The target was a bacterial TRASH domain-containing protein.

Target sequence: MLKLIFLVGILYAFFKVWKFMKQIGGSVNRGLSEMENRQVDDIMIQDPVCKIYFPRREGFHLNDNGNNLYFCSKECRSRYLMDKNNV

Starting nanobody, numbered sequentially along the chain: QVQLQESGGGLVQAGGSLRLSCAASGQTSSINAMGWFRQAPGKEREFVALIELRSGRRYYADSVQGRFTISRDNAETTVYLQMNSLKPEDTAVYYCAATPTPSKHIREEDLYWGQGTQVTVSS

Computed backbone of the complex, before any changes:
Amino acid sequence: MLKLIFLVGILYAFFKVWKFMKQIGGSVNRGLSEMENRQVDDIMIQDPVCKIYFPRREGFHLNDNGNNLYFCSKECRSRYLMDKNNV
Amino acid sequence: QVQLQESGGGLVQAGGSLRLSCAASGQTSSINAMGWFRQAPGKEREFVALIELRSGRRYYADSVQGRFTISRDNAETTVYLQMNSLKPEDTAVYYCAATPTPSKHIREEDLYWGQGTQVTVSS
Repeated sequence: MLKLIFLVGILYAFFKVWKFMKQIGGSVNRGLSEMENRQVDDIMIQDPVCKIYFPRREGFHLNDNGNNLYFCSKECRSRYLMDKNNV
Repeated sequence: QVQLQESGGGLVQAGGSLRLSCAASGQTSSINAMGWFRQAPGKEREFVALIELRSGRRYYADSVQGRFTISRDNAETTVYLQMNSLKPEDTAVYYCAATPTPSKHIREEDLYWGQGTQVTVSS
């Protein structure tokens, strides 16, 4: 009776670990696909305030009335918002 | 001091391909990235592509992603721009550019520039 309960508990724990490892495997495959795409398709964009070019994936996003803008820094994004409000 | 010489421009039909080359000379050991900009008549100069010479990391403008490929010659400081599926809106003077800065923040005024090569895509 007690040994059967322990065996069921051990099997349940093993099944949980095995199921968890399958979930990790799926996440790893998804991450590898993103790395391959990143190596081929990195995008560079220009900051509308300071005019420097930088990787879009490292940018600070702002949706300005349906226009997607990206900034090299939080400072540039804040400056854009202040200039727009003062005009 | 760095000198850049572009070649490979010309006239091509829409849907066609061209390959641009840019050879760097002078103090080429100071160059960390090379790439391409373009300027169409009546428009501001725009970024096209960049390759980091040490890492080999490549960057593209969104408008050319999937159509243009930048590459480099490992033996010499030369970069290539393979332009496929060309459209009339790709018509511009293409400028080679180089930067000594290892930064991911590229300032246009800090770039070394070539003379430019004309690319014309007819419809």

Every structure and binding effect described here was predicted by computation, not measured.

Round 1 paired Leu50Phe with Ile106Ala, and predicted binding fell sharply relative to the starting design, which remained the current lead. Leu50 in CDR2 and Ile106 in CDR3 had both rested against the target's Met44, and Ile106 had made a backbone hydrogen bond with the target's Tyr53. Reshaping both may have spoiled the fit around the methionine, but the variant could not be placed reliably.

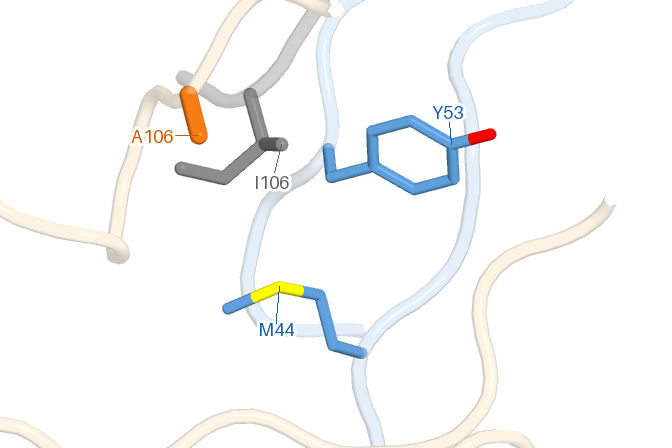
Ile106Ala beside the target's Met44 and Tyr53, with the old side chain in gray, the new one in orange and target residues in blue. These views use one predicted model apiece and draw its polar contacts as dashes; some don't hold up in repeat predictions, and the text doesn't count them.

Round 2 tested Arg57Lys and Tyr59Leu in CDR2, which, per the model, probably lowered affinity. Lys57 formed a salt bridge with the target's Asp42, which the arginine had only grazed, but it also lay near the target's own positively charged Arg57. Leu59 kept the tyrosine's contacts with the target's Asp42, Met44 and Pro55, while Leu50 lost its packing on Met44. Gaining a salt bridge was not enough to improve the design.

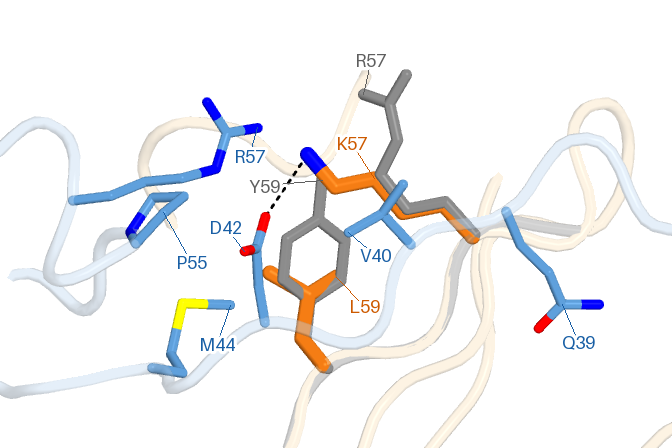
Tyr59Leu and Arg57Lys near the target's Asp42, Met44, Pro55 and Arg57, with the old binder laid onto the new pose.

In round 3, introducing Tyr59Ile and Arg107Asn was expected to weaken binding greatly. Tyr59 had covered the target's Asp42, Met44 and Pro55, and Arg107 in CDR3 had lain against its Ile52. Both replacements offered less surface for packing, a plausible cause, although no dependable pose emerged.

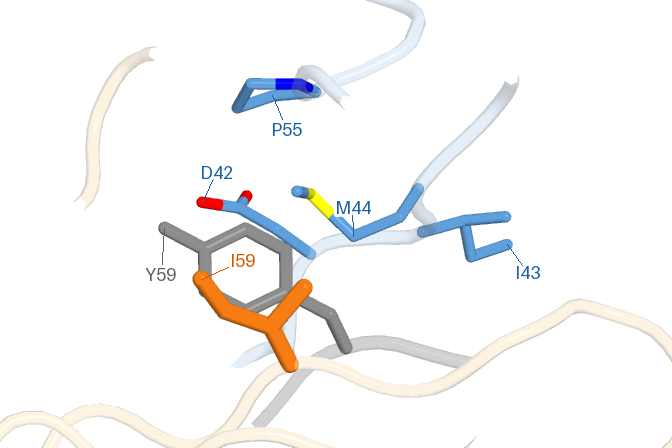
Tyr59Ile with the target's Asp42, Ile43, Met44 and Pro55.

In round 4, the Ile106Val and Arg107Gly variant was predicted to perform worse than the current lead. Valine shortened the side chain that had met the target's Met44, and glycine removed the one that had met its Ile52. Glycine can also loosen a loop, but the new arrangement was too uncertain to show whether it had.

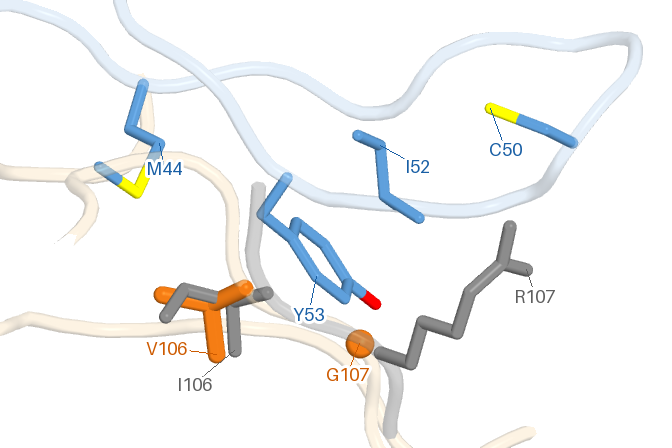
Ile106Val and Arg107Gly with the target's Met44, Ile52 and Tyr53.

Round 5 combined Arg57Phe with Tyr59Ile, and the modelled interaction lost a great deal of strength. The binder's Arg57 had only brushed the target's Asp42, whereas Tyr59 had packed broadly. No trustworthy pose was found, but a second large drop involving Ile59 cast suspicion on the loss of that ring.

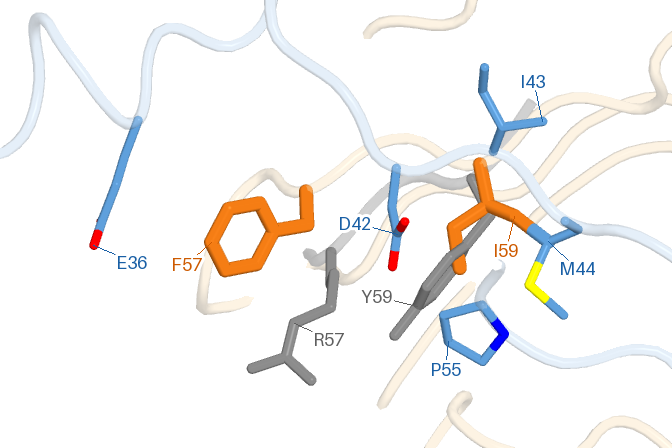
Tyr59Ile and Arg57Phe with the target's Glu36, Asp42, Met44 and Pro55.

Under Arg58Lys and Tyr59Arg, in round 6, predicted binding was worse. Arg58 in CDR2 had made only glancing contact with the target's Gln39 and Asp42. A flexible, charged arginine at 59 may have been a poor cover for the target's nonpolar Met44 and Pro55, though the variant's placement was unresolved.

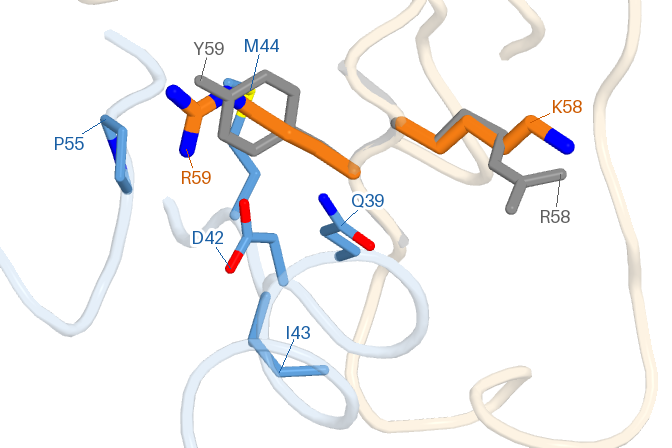
Tyr59Arg and Arg58Lys near the target's Gln39, Asp42, Met44 and Pro55, with the variant laid onto the earlier design's pose.

After Leu53Trp and Lys104Gly in round 7, computed binding appeared unchanged, and the lead stayed the same. Neither side chain at binder position 53, in CDR2, touched the target consistently. In CDR3, glycine gave up the salt bridge from Lys104 to the target's Glu58 and merely skimmed the surface. The binder's His105 gained packing on the target's Phe54, which may have compensated.

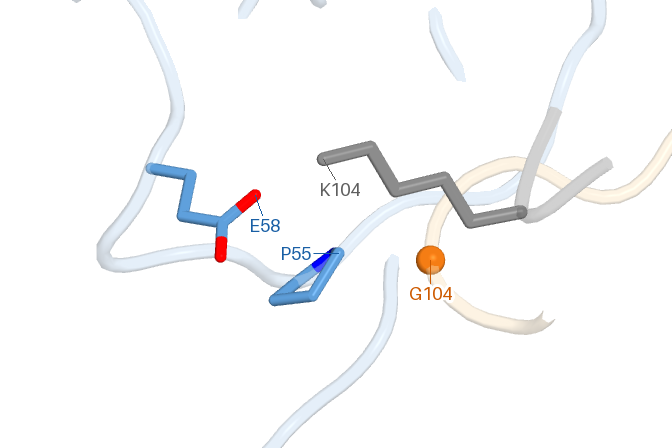
Lys104Gly with the target's Pro55 and Glu58.

Round 8 brought Arg57Thr and Lys104Ala, which the model suggested did little to affinity. Thr57 just reached the target's Val40. Ala104 settled against the target's Pro55, while His105 packed on Phe54 and hydrogen-bonded to Glu58. The lysine's salt bridge again seemed dispensable when its neighbor picked up contacts.

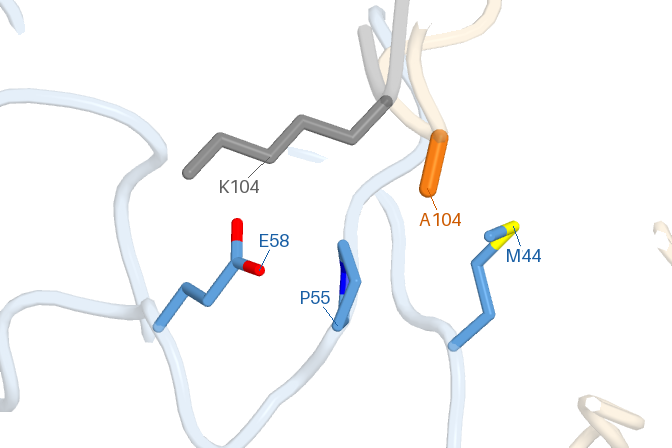
Lys104Ala with the target's Met44, Pro55 and Glu58.

Introducing His105Phe and Ile106Leu in round 9 left predicted binding about where it was. Phe105 kept the histidine's contact with the target's Ile52 and added Phe54, as suited a nonpolar ring. Leu106 preserved the backbone bond to the target's Tyr53, but both it and Leu50 stopped packing on Met44. Gain and loss may have cancelled.

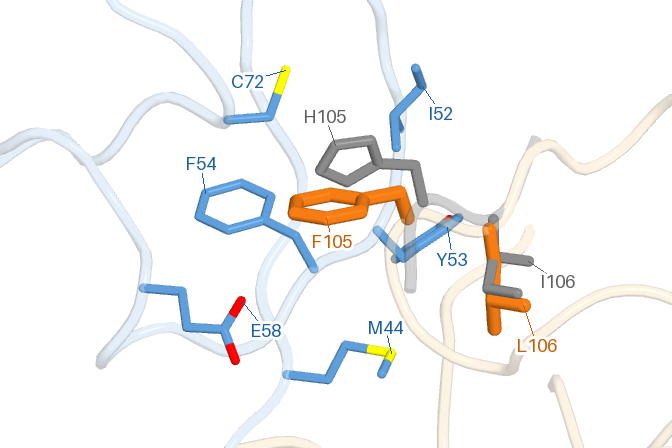
His105Phe and Ile106Leu with the target's Met44, Ile52, Tyr53 and Phe54.

In round 10, the Tyr59Leu and Glu108Trp variant fared far worse than the current lead in the prediction. Glu108 in CDR3 had packed against the target's Tyr53. Since Leu59 had accompanied a milder decline in round 2, the bulky tryptophan may have added to the damage, but there was no reliable pose to check.

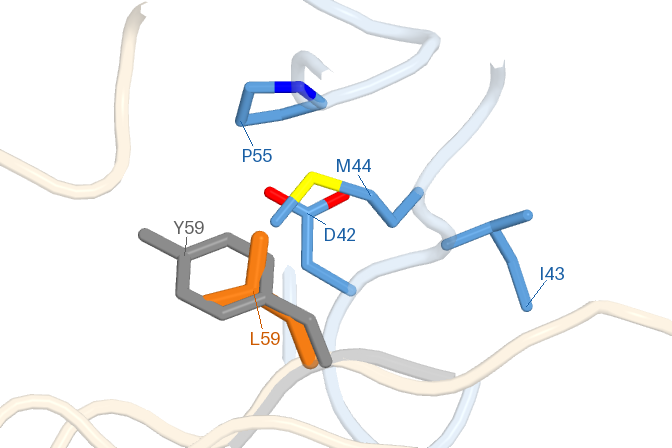
Tyr59Leu with the target's Asp42, Ile43, Met44 and Pro55.

Round 11 joined Leu50Trp with Glu108Gln, and the modelled interaction gained strength, making this variant the current lead. Trp50 touched the target's Met44 only lightly, less than leucine had. Gln108 kept the packing on the target's Tyr53 with a similar shape and no charge, and His105 gained contact with Phe54. A neutral amide may have sat more comfortably against the aromatic ring, but neither mutation was tested alone.

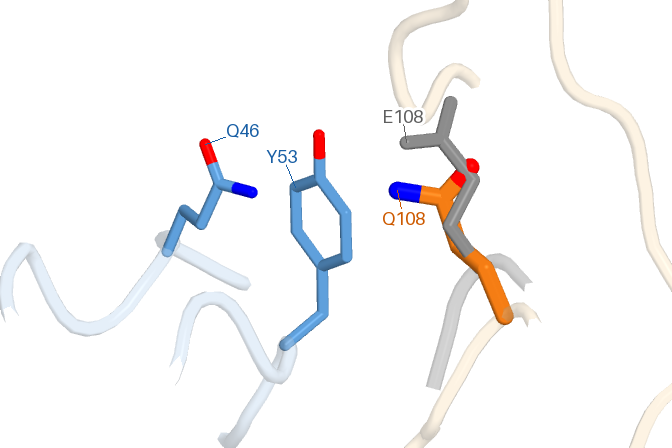
Glu108Gln with the target's Gln46 and Tyr53.

Under Arg58Trp and Tyr59Asn, added to this new lead in round 12, predicted binding was much worse. In the lead, Arg58 made a backbone hydrogen bond with the target's Asp42, next to the patch covered by Tyr59. A small, polar asparagine was unlikely to replace that ring's packing, although the variant's position remained uncertain.

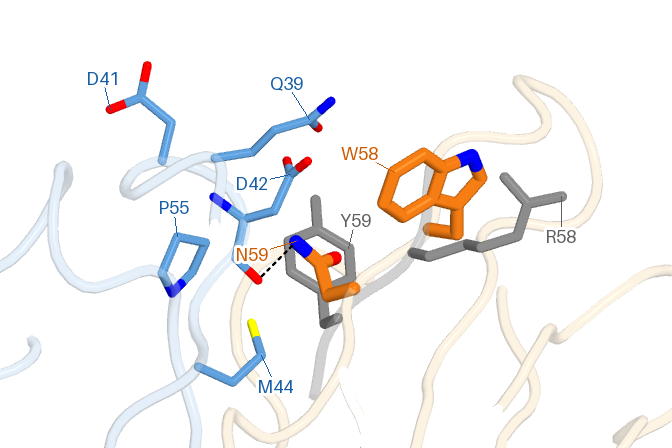
Tyr59Asn and Arg58Trp with the target's Gln39, Asp42, Met44 and Pro55.

After Tyr59Lys and Lys104Tyr in round 13, computed binding dropped steeply. In the lead, both original residues leaned on the target's Pro55, and Lys104 also paired with its Glu58. Exchanging ring and charge between the two positions may have disturbed both sets of contacts, but no convincing pose resulted.

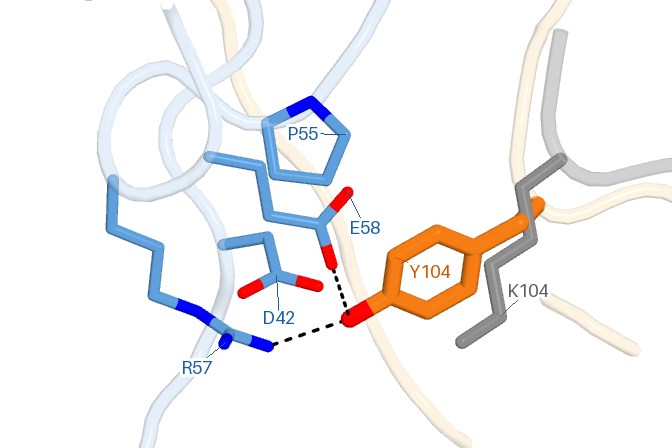
Lys104Tyr with the target's Asp42, Pro55, Arg57 and Glu58.

Round 14 combined Lys104Gly and Ile106Leu, which probably reduced affinity according to the model. Gly104 lost the packing on the target's Pro55 and the salt bridge to Glu58. Leu106 retained Met44 and the backbone bond to Tyr53, but no longer packed on Tyr53. Each mutation had been tolerated in an earlier pair, perhaps because His105 or Phe105 had gained contacts there, whereas nothing new offset these losses.

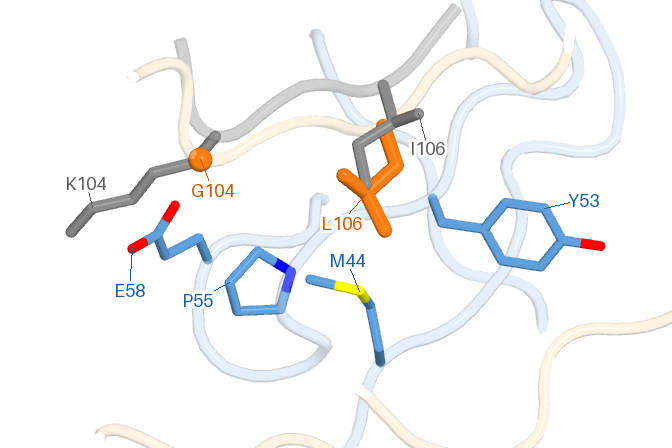
Lys104Gly and Ile106Leu with the target's Met44, Tyr53, Pro55 and Glu58.

In round 15, introducing Arg58Tyr and Tyr59Gln was predicted to cut binding severely. Whether position 58 kept its backbone bond to the target's Asp42 could not be determined from the doubtful pose. A ring at 58 apparently could not stand in for the one that had covered the target's Met44 and Pro55 from 59.

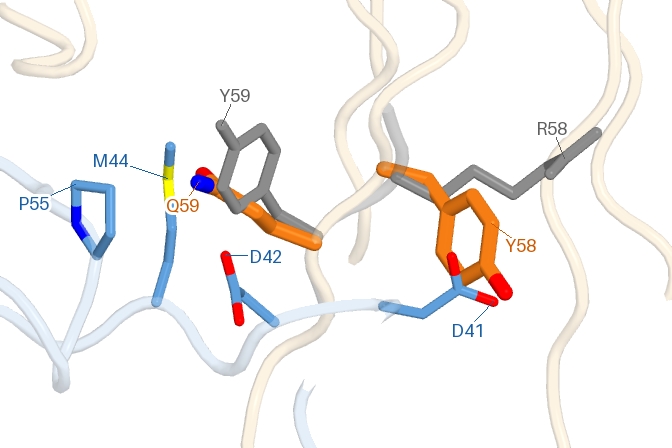
Tyr59Gln and Arg58Tyr near the target's Asp41, Asp42, Met44 and Pro55, with the variant laid onto the earlier design's pose.

In round 16, the Arg58Gln and Ile106Val variant was computed to bind less well than the current lead. Gln58 lost the backbone bond to the target's Asp42, and Val106 held on to Met44 and its backbone bond while losing packing on Tyr53. Either loss could have contributed. The first showed that changing side chains can disturb even a backbone contact.

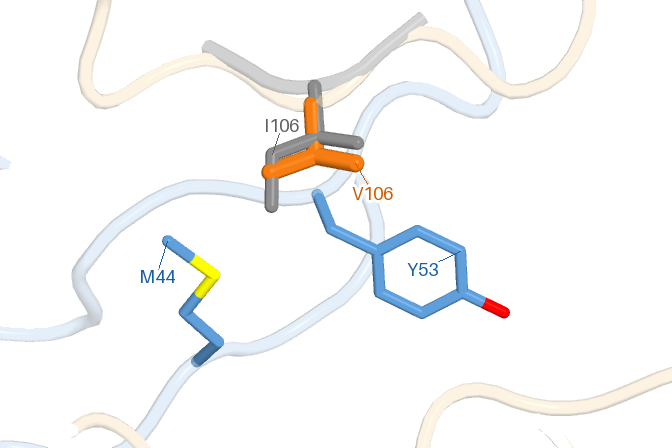
Ile106Val with the target's Met44 and Tyr53.

With Arg58Tyr and Tyr59Phe in round 17, the modelled interaction lost strength. Tyr58 made only faint contacts in place of the backbone bond to the target's Asp42. Phe59 still covered Met44 and Pro55 but shifted from Asp42 to Asp41. Round 15 had carried the same Arg58Tyr and fallen much further, so phenylalanine appeared to suit position 59 better than glutamine.

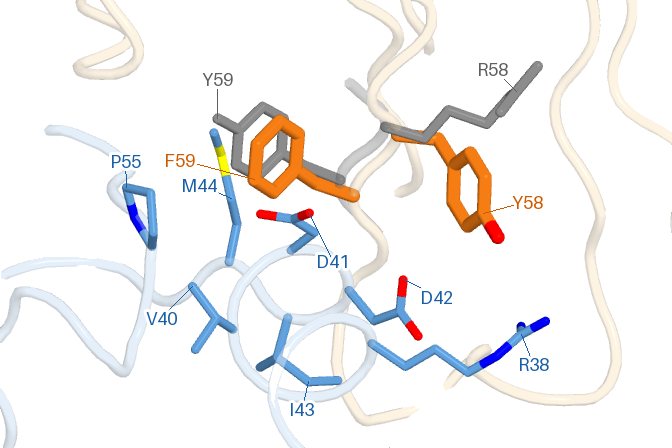
Tyr59Phe and Arg58Tyr with the target's Arg38, Asp41, Asp42, Met44 and Pro55.

Under Tyr59Trp and Lys104Arg, in round 18, predicted binding was better, and the variant became the current lead. Trp59 covered the target's Asp42, Met44 and Pro55 as tyrosine had, with a larger ring. Arg104 stayed on Pro55 without the salt bridge to Glu58, and the binder's Arg57 lost a salt bridge it had made with Asp42 in the previous lead. Broader aromatic packing may have outweighed those losses, though Arg104 could have shared the credit.

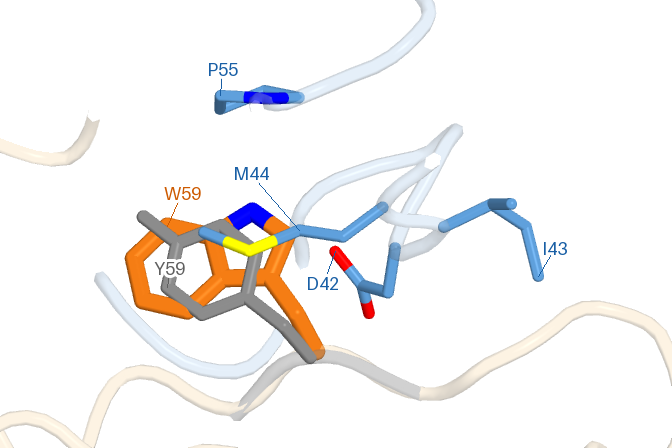
Tyr59Trp with the target's Asp42, Ile43, Met44 and Pro55, with the old binder laid onto the new pose.

After Glu52Tyr and Arg57Glu in round 19, computed binding improved, and both CDR2 mutations were kept. The binder's Arg57 had sat near the target's Arg57, and glutamate removed that like-charge pairing without forming a steady contact itself. Tyr52 grazed the target's Met44, where Glu52 had made no lasting contact. Elsewhere, the framework's Asp62 gained packing on the target's Ile43, His105 left Phe54, and Arg104 came close to the target's Arg57. With one repulsion traded for another, the contacts explained the gain only partly.

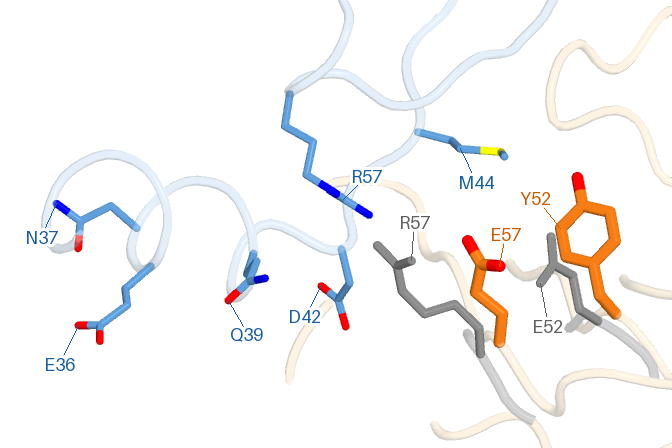
Arg57Glu and Glu52Tyr with the target's Gln39, Asp42, Met44 and Arg57.

This variant was the best overall, with a confidently modelled interface and far better predicted binding than the start. It carried Leu50Trp, Glu52Tyr, Arg57Glu, Tyr59Trp, Lys104Arg and Glu108Gln.

Final sequence: QVQLQESGGGLVQAGGSLRLSCAASGQTSSINAMGWFRQAPGKEREFVAWIYLRSGERWYADSVQGRFTISRDNAETTVYLQMNSLKPEDTAVYYCAATPTPSRHIRQEDLYWGQGTQVTVSS

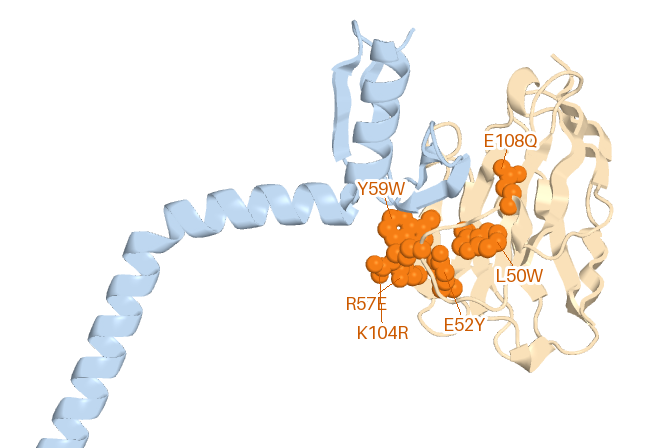
The whole final complex, with the target in pale blue, the binder in pale orange and the side chains that differ from the start as orange spheres.

The predictions favored a binder that covered the target's Met44, Ile52, Tyr53 and Pro55 with broad side chains, secured by backbone hydrogen bonds. Position 59 did best with a large aromatic residue, tyrosine or tryptophan. In the framework, Phe37 and Phe47 packed on the target's Tyr53, Tyr60 bonded to the backbone of Asp42 and Met44, and Asp62 and Gln65 met Ile43.

In CDR3, the favored choices were isoleucine at 106 against the target's Met44 and Tyr53, a ring at 105 and a long side chain at 107 against Ile52, and a neutral glutamine at 108. Arg104 lay on the target's Pro55 and paired with Glu58 in the final model, although small residues were sometimes tolerated there. In CDR2, the best design kept Arg58 and carried no positive charge at 57.

The predictions argued against nonaromatic residues at 59, shortening 106 or 107, replacing Arg58, and putting large rings at 104 or 108. Because every mutation was tested with a partner, these preferences were inferred from combinations.